# Exploring a minibinder's interface with a GIY-YIG domain protein

The target is a bacterial GIY-YIG domain-containing protein: MEMTANNWEVYIIQTRSGKLYTGITKDIERRFKEHREQGKGARFFKISEPEKIVFREKQLNRSEATKREISIKKMNRQQKIELIEHQTHEN

The starting design is a 90-residue minibinder: QLISLEEFKYVIVDAAKDLEDDDGLSAYDLAKGLQRAAKKAGEDISIDEAEKLVARYLKKFPKELESLLSSLGVDKEDIENILNFVKVYQ

In silico complex, binder last:
């Protein structure tokens, strides 16, 4: 069994206009902060500021995070909303 | 038929310019762009086939594609994750 030093997560950020951004990272707090800083983070957020993290899910490693990211990006908007709501209800 | 590296670069440029997408830039977005380009050329390829082609270009030309993505203003972490897409197919 490999050590659990990996902190890979797949995440979805909702913007102020309601757009959804899917990404992967090893440090969600740093990444969210970067997305909010002007001139940093993804160009996607130039159109609408990142408001909150609405979905996050730990992954075993970068490859698994990438597979999950691809799976989520294949979803349409309604499917992503259902994914987000399902996570909330499982609390 | 595999498209040229130059044609694939145009796919990347188009994907990077569309800031109105509901999603960020990833290898999947490049695959969808490639699928669209193929359809305009009269070829229907599956998204799985397009993903394999993207992985092949990223594996064969990593430094050139990294440089292009960087010059288009794509974030460093997004570039790293795009380049690591090849490992999904190992």
């Amino acid at each position: 069994m490999e050590m659990t030093a990996n902190n890979w997560e797949v995440y979805i950020i909702q913007t102020r206009s309601g757009k959804l951004y899917t990404g992967i990272t090893k440090d969600i707090e740093r990444r969210f902060k970067e997305h909010r800083e002007q001139g940093k983070g993804a160009r996607f957020f130039k159109i609408s500021e990142p408001e909150k993290i609405v979905f996050r899910e730990k992954q075993l490693n970068r490859s698994e995070a990438t597979k999950r990211e691809i799976s989520i990006k294949k979803m349409n908007r309604q499917q992503k909303i259902e994914l987000i709501e399902h996570q909330t209800h499982e609390n | 038929q595999l498209i040229s590296l130059e044609e694939f670069k145009y796919v990347i440029v188009d994907a990077a310019k569309d800031l109105e997408d509901d999603d960020g830039l990833s290898a999947y977005d490049l695959a969808k762009g490639l699928q669209r380009a193929a359809k305009k050329a009269g070829e229907d390829i599956s998204i799985d086939e397009a993903e394999k082609l993207v992985a092949r270009y990223l594996k064969k030309f990593p430094k050139e594609l990294e440089s292009l993505l960087s010059s288009l203003g794509v974030d460093k972490e997004d570039i790293e994750n795009i380049l690591n897409f090849v490992k999904v197919y190992q």

The site spans target strands carrying K19 to T22, I24 and T25, and helices carrying R30, R31, R43 and residues from R62 to K80. Lysines and arginines are plentiful, with nonpolar residues such as I70 among them. The binder meets this surface mainly through two loops and its fifth helix.

All structures and binding effects here come from computation, not experiment. Each variant is built on and compared with the incumbent, the best design so far.

## D78V+N81E

Binder D78 forms a salt bridge with target R31, while binder N81 rests on target I24 and hydrogen-bonds to its backbone. What happens with valine at 78 and glutamate at 81?

Computed binding goes down, and the binder cannot be placed reliably. Either substitution could be responsible.

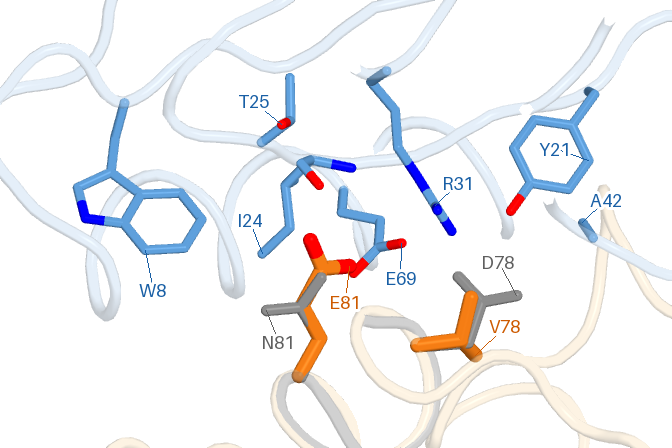
D78V+N81E laid onto the earlier pose, with old side chains gray, new ones orange, and target residues including I24 and R31 blue. Only one of the repeated predictions is pictured each time, with dashes for its possible hydrogen bonds; a bond that most other predictions lack is treated as absent in the text.

## F85L

Binder F85, in helix 5, lies against target I70. How does the smaller leucine compare?

Computed binding hardly moves, so the starting design stays. L85 only grazes target T66 and I70, a loss perhaps offset by new polar contacts from binder E80 and N84 to target R62 and T66.

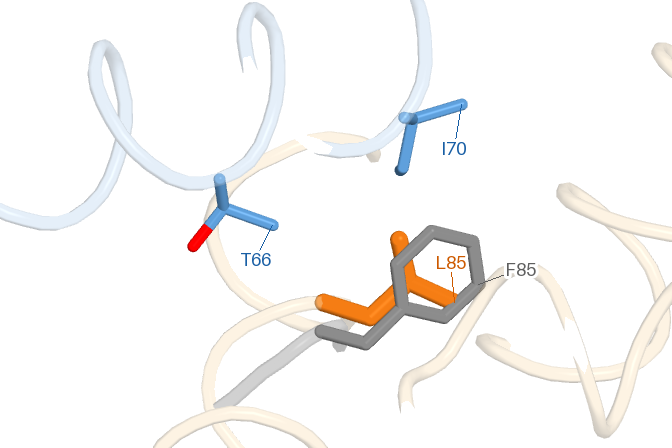
F85L beside target T66 and I70.

## Y28M

In helix 2, binder Y28 leans on target I70, K73 and K74. What does methionine do here?

It sends computed binding down and leaves the docking uncertain. A flexible chain may cover these residues less well than a broad ring.

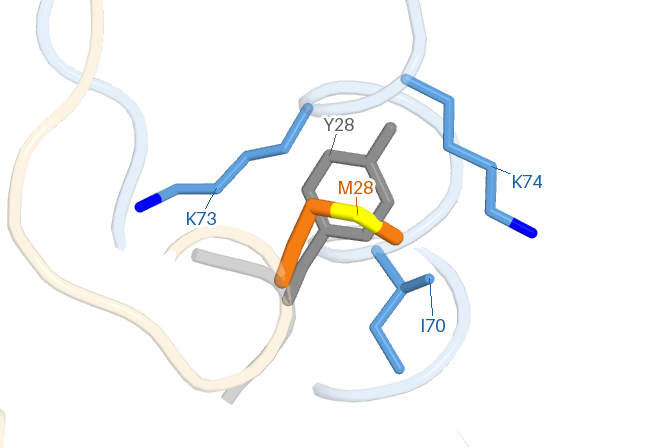
Y28M with target I70, K73 and K74.

## N81D

What if binder N81, with its hydrogen bond to the target I24 backbone, becomes the similarly shaped aspartate?

Computed binding goes down, with no dependable model of the complex. Aspartate adds a charge and cannot donate a hydrogen bond as asparagine does. The earlier glutamate shares both traits, suggesting that the neutral amide matters.

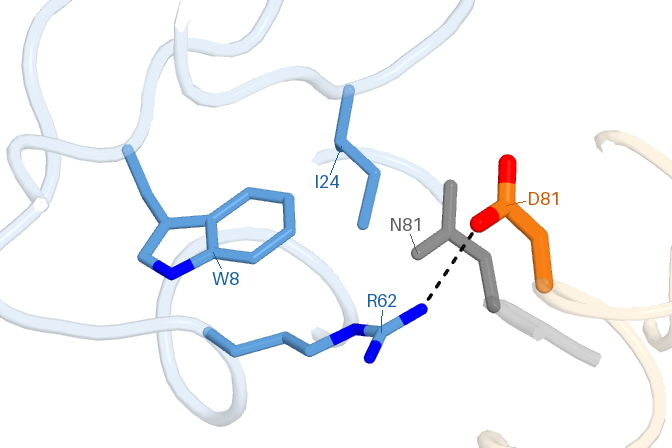
N81D near target W8, I24 and R62.

## S26Y+G73Q

In the binder's loops, S26 sits against target K73, and G73 brushes target R43. What comes of enlarging them to tyrosine and glutamine?

Computed binding falls, and no clear binding arrangement emerges. Crowding at 26 or lost glycine flexibility at 73 are both plausible causes.

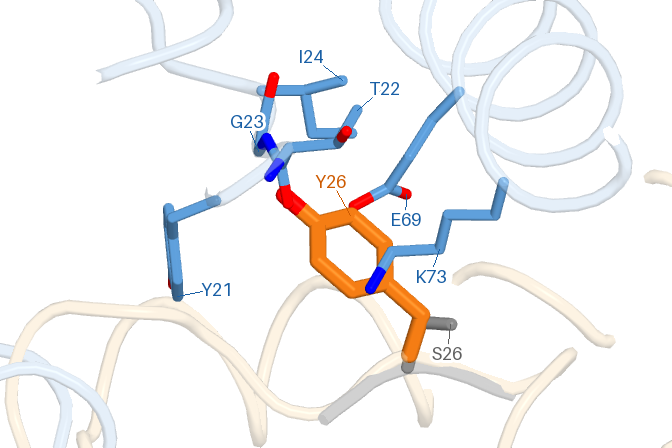
S26Y laid onto the earlier pose, near target T22, E69 and K73.

## E51I+N84F

Binder E51, in helix 3, pairs with target K74, and binder N84, in helix 5, hydrogen-bonds to target R62. How do nonpolar isoleucine and phenylalanine fare?

Computed binding goes up sharply, and this variant becomes the incumbent. F84 lies against target R62, I51 lightly touches target I70 and K74, and binder Y89 now meets I70. Nonpolar packing may outweigh the lost polar contacts, though neither substitution can be credited alone.

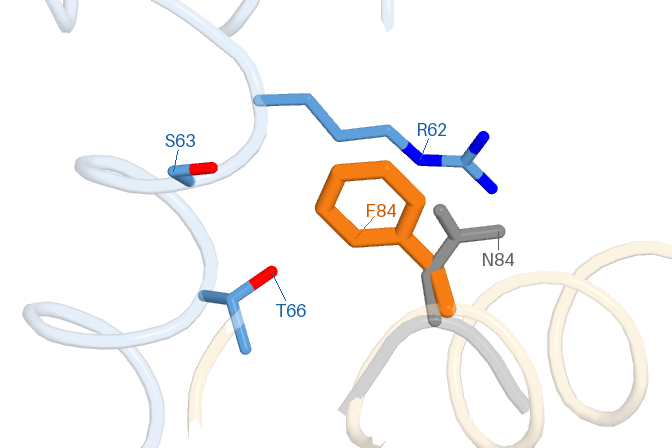
N84F with target R62, S63 and T66.

## D22A+E77K

Binder loop residue D22 bonds to the target's L20 backbone and R77. Binder E77, in helix 5, contacts target T25, R30 and R31 but sits near the acidic E34. What follows from alanine at 22 and lysine at 77?

Computed binding goes far down. K77 pairs with target E34 but faces the like charge of R31, while A22 merely skims target F44. Binder N81 also loses its hydrogen bond to target I24. Removing two acids from such a basic surface probably costs more than the new pairing returns.

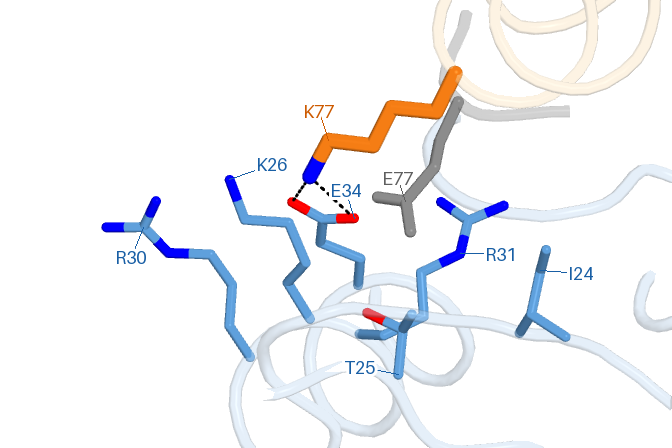
E77K among target T25, R30, R31 and E34.

## F85L alongside I51 and F84

Binder F85 still rests on target I70. What does leucine do in this setting?

This time computed binding goes up, and F85L joins the incumbent. L85 again only grazes target T66 and I70, but binder F84 now reaches target S63, and binder D23 gains a hydrogen bond to target T22. A smaller neighbor may let the F84 ring settle, a benefit unavailable with asparagine at 84.

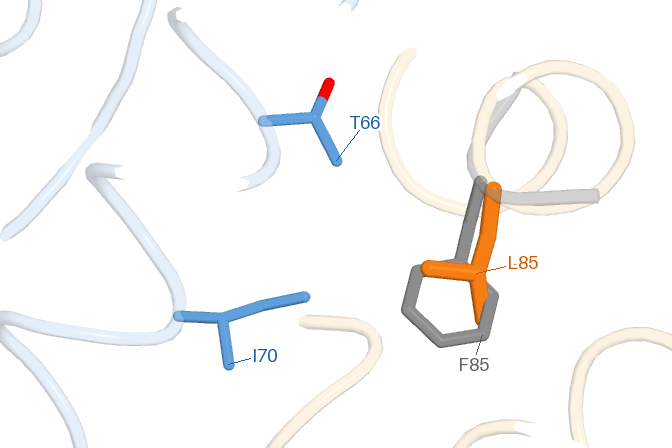
F85L next to target T66 and I70.

## D21V

Binder loop residue D21 makes only glancing contact with target K19 and F44. Does valine change anything?

Computed binding goes down. V21 finds no lasting partner, and hydrogen bonds from binder G24 to target K73 and binder D78 to target Y21 disappear. The aspartate may help through loop shape or overall charge.

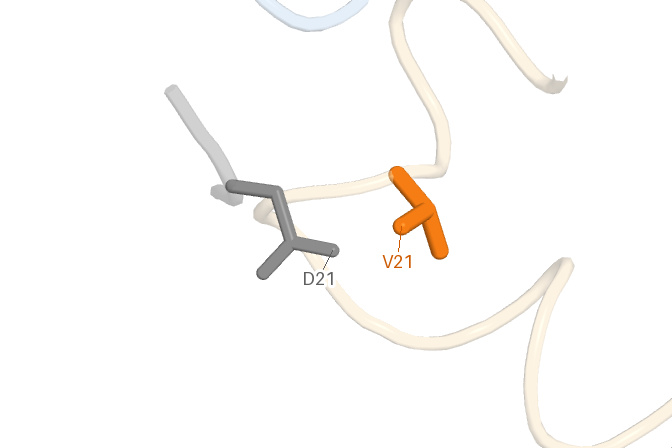
D21V, with the old binder laid onto the new pose.

## L68F

Binder L68, in helix 4, has no consistent contact with the target. What is the effect of phenylalanine?

Computed binding stays about level, and the incumbent stands. F68 also stays clear of the target. Binder V74 gains contact with target F45 while contacts to target R43, I47 and T22 are lost, shifts that may cancel.

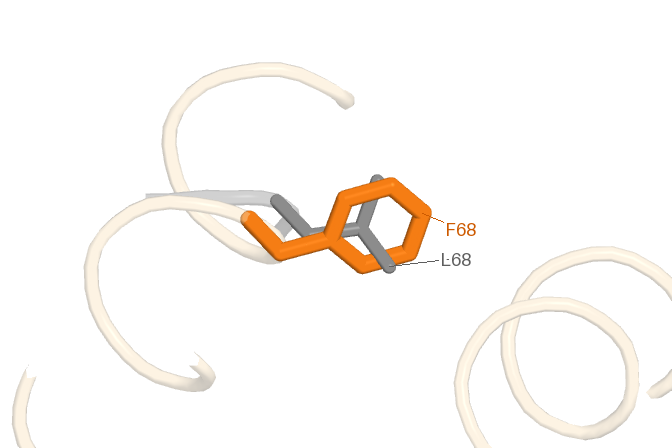
L68F, with no target residue close enough to draw.

## E77L

Binder E77 hydrogen-bonds to target T25, pairs with R30 and lies along R31, close to E34. How does uncharged leucine do?

Computed binding drops. L77 keeps only the packing against target R31, so the salt bridge and hydrogen bond appear worth the repulsion from E34.

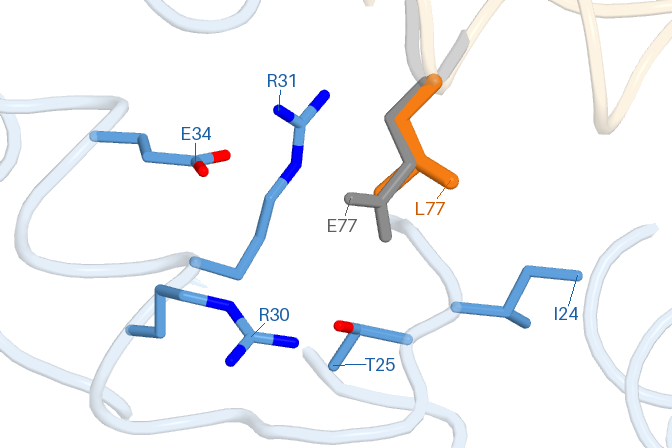
E77L near target T25, R30, R31 and E34.

## V88H

Binder V88, in helix 5, nestles against target S63, T66 and K67. What about histidine?

Computed binding goes down steeply. H88 hydrogen-bonds to target S63 and still touches K67, but loses T66. This spot seems to suit a compact nonpolar side chain.

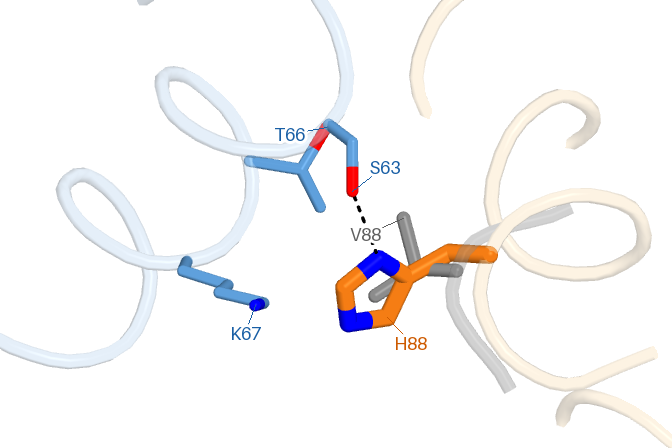
V88H beside target S63, T66 and K67.

## L19W+D78Y

Binder loop residue L19 touches target R43 and I47, while binder D78 bonds to target Y21 and R31. What if they become tryptophan and tyrosine?

The result is a large fall in computed binding. W19 makes no stable contact, and Y78 engages target Y21 and A42 but gives up the R31 salt bridge. Either loss could contribute.

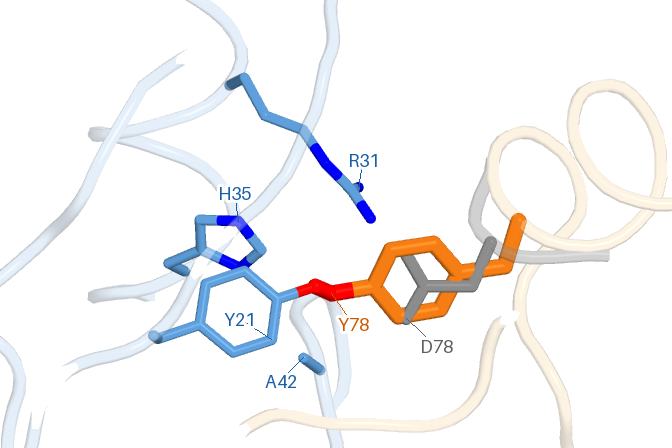
D78Y with target Y21, R31, H35 and A42.

## D75N+E77P

Binder loop residue D75 pairs with target R31 and bonds to the G41 backbone, while binder E77 holds target T25 and R30. Where do asparagine at 75 and proline at 77 take the design?

They take computed binding down. N75 hydrogen-bonds to target R31 and the K40 and G41 backbone, and P77 simply rests on R31. The lost salt bridges are a likely cause, though contacts with target K73 also vanish.

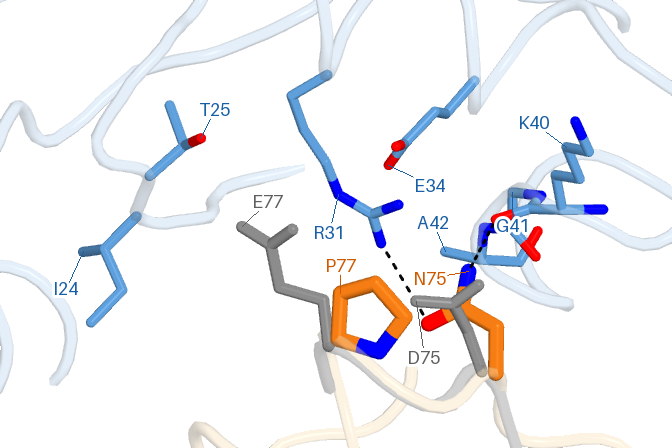
D75N+E77P near target T25, R31, K40 and G41.

## D23T

Binder loop residue D23 hydrogen-bonds to target T22, touches K73 and forms a salt bridge with K80. How does threonine compare?

Computed binding goes up, making this the incumbent. T23 itself just brushes target F44, and binder G24, S26 and D29 lose polar contacts with target K73. However, binder D21 and D22 form new bonds to the target L20 backbone, and D21 pairs with target R77. The loop appears to shift, with D22 taking over D23's former partners.

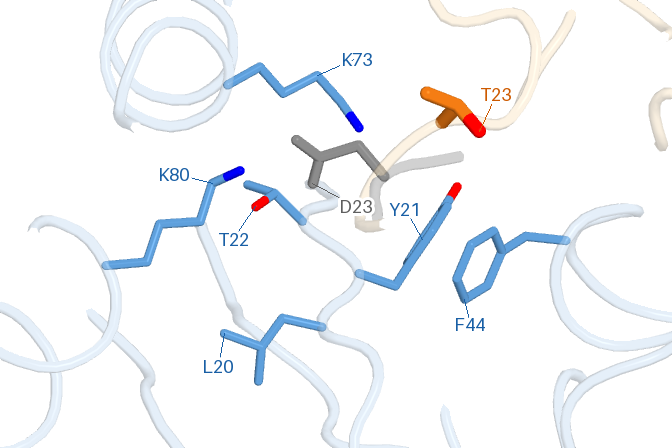
D23T among target L20, T22, F44, K73 and K80.

## D78E

Binder D78 pairs with target R31. What does the longer glutamate do?

Computed binding is essentially unchanged, so D78 stays. E78 keeps the salt bridge and reaches target Y21 and A42, but binder E77 loses its own bridge to R31, possibly an even trade.

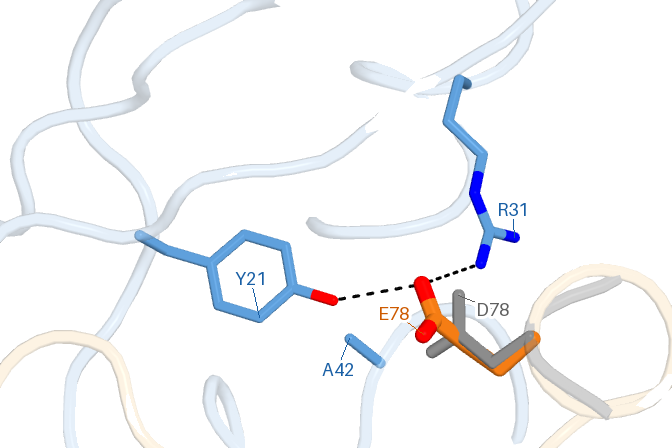
D78E with target Y21, R31 and A42.

## D22V+E77D

Binder D22 now lies along target L20 to T22 and pairs with K73 and K80. Binder E77 bonds to target T25, R30 and R31. What happens with valine at 22 and aspartate at 77?

Computed binding goes down a long way. V22 only skims target F44, and binder D21 loses its bonds to target L20 and R77. D77 retains the salt bridges but not the hydrogen bond to target T25. The disrupted loop looks important, although neither substitution is tested alone.

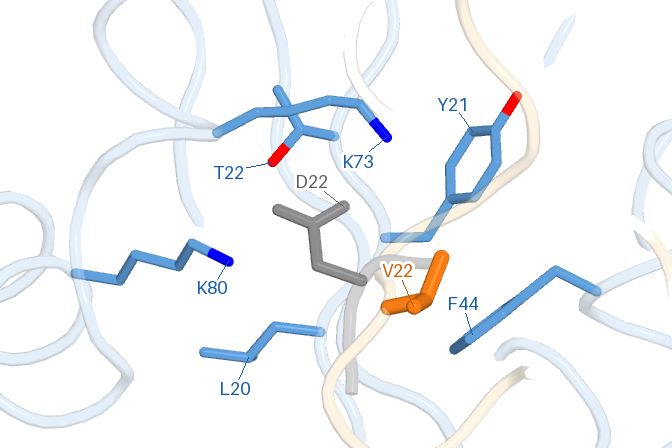
D22V near target L20, T22, F44, K73 and K80.

## The resulting design: D23T+E51I+N84F+F85L

The best design overall, with computed binding far above the start, is: QLISLEEFKYVIVDAAKDLEDDTGLSAYDLAKGLQRAAKKAGEDISIDEAIKLVARYLKKFPKELESLLSSLGVDKEDIENILFLVKVYQ

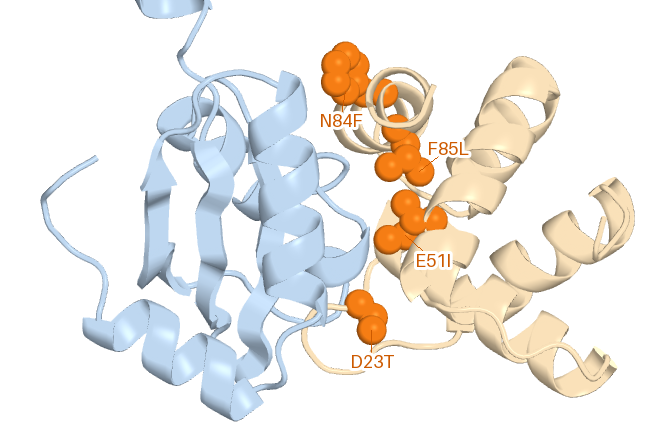
The final complex, with the target pale blue, the binder pale orange and substituted side chains as orange spheres.

## What this target wants from a binder

The predictions favor well-placed acids against the target's basic residues. Binder D21 and D22 face target R77, K73 and K80 while bonding to the L20 to T22 strand. Binder D75, E77 and D78 gather around target R30 and R31, with E77 also reaching T25, and either acid serves at 78. Placement matters, since threonine beats aspartate at binder position 23.

Along the target helix from R62 to K74, the predictions favor packing: the binder's aromatic Y28, compact V88, and I51 with F84, tested only together. Leucine at 85 helps once that pair is present. Binder position 81 prefers a neutral amide facing the target I24 backbone.

The predictions argue against acids at binder position 81, methionine at 28, histidine at 88, valine at 21 and leucine at 77. Nonpolar residues at 22 or 78 and bulky ones at 19 or 26 also deserve caution, although that evidence comes only from paired substitutions.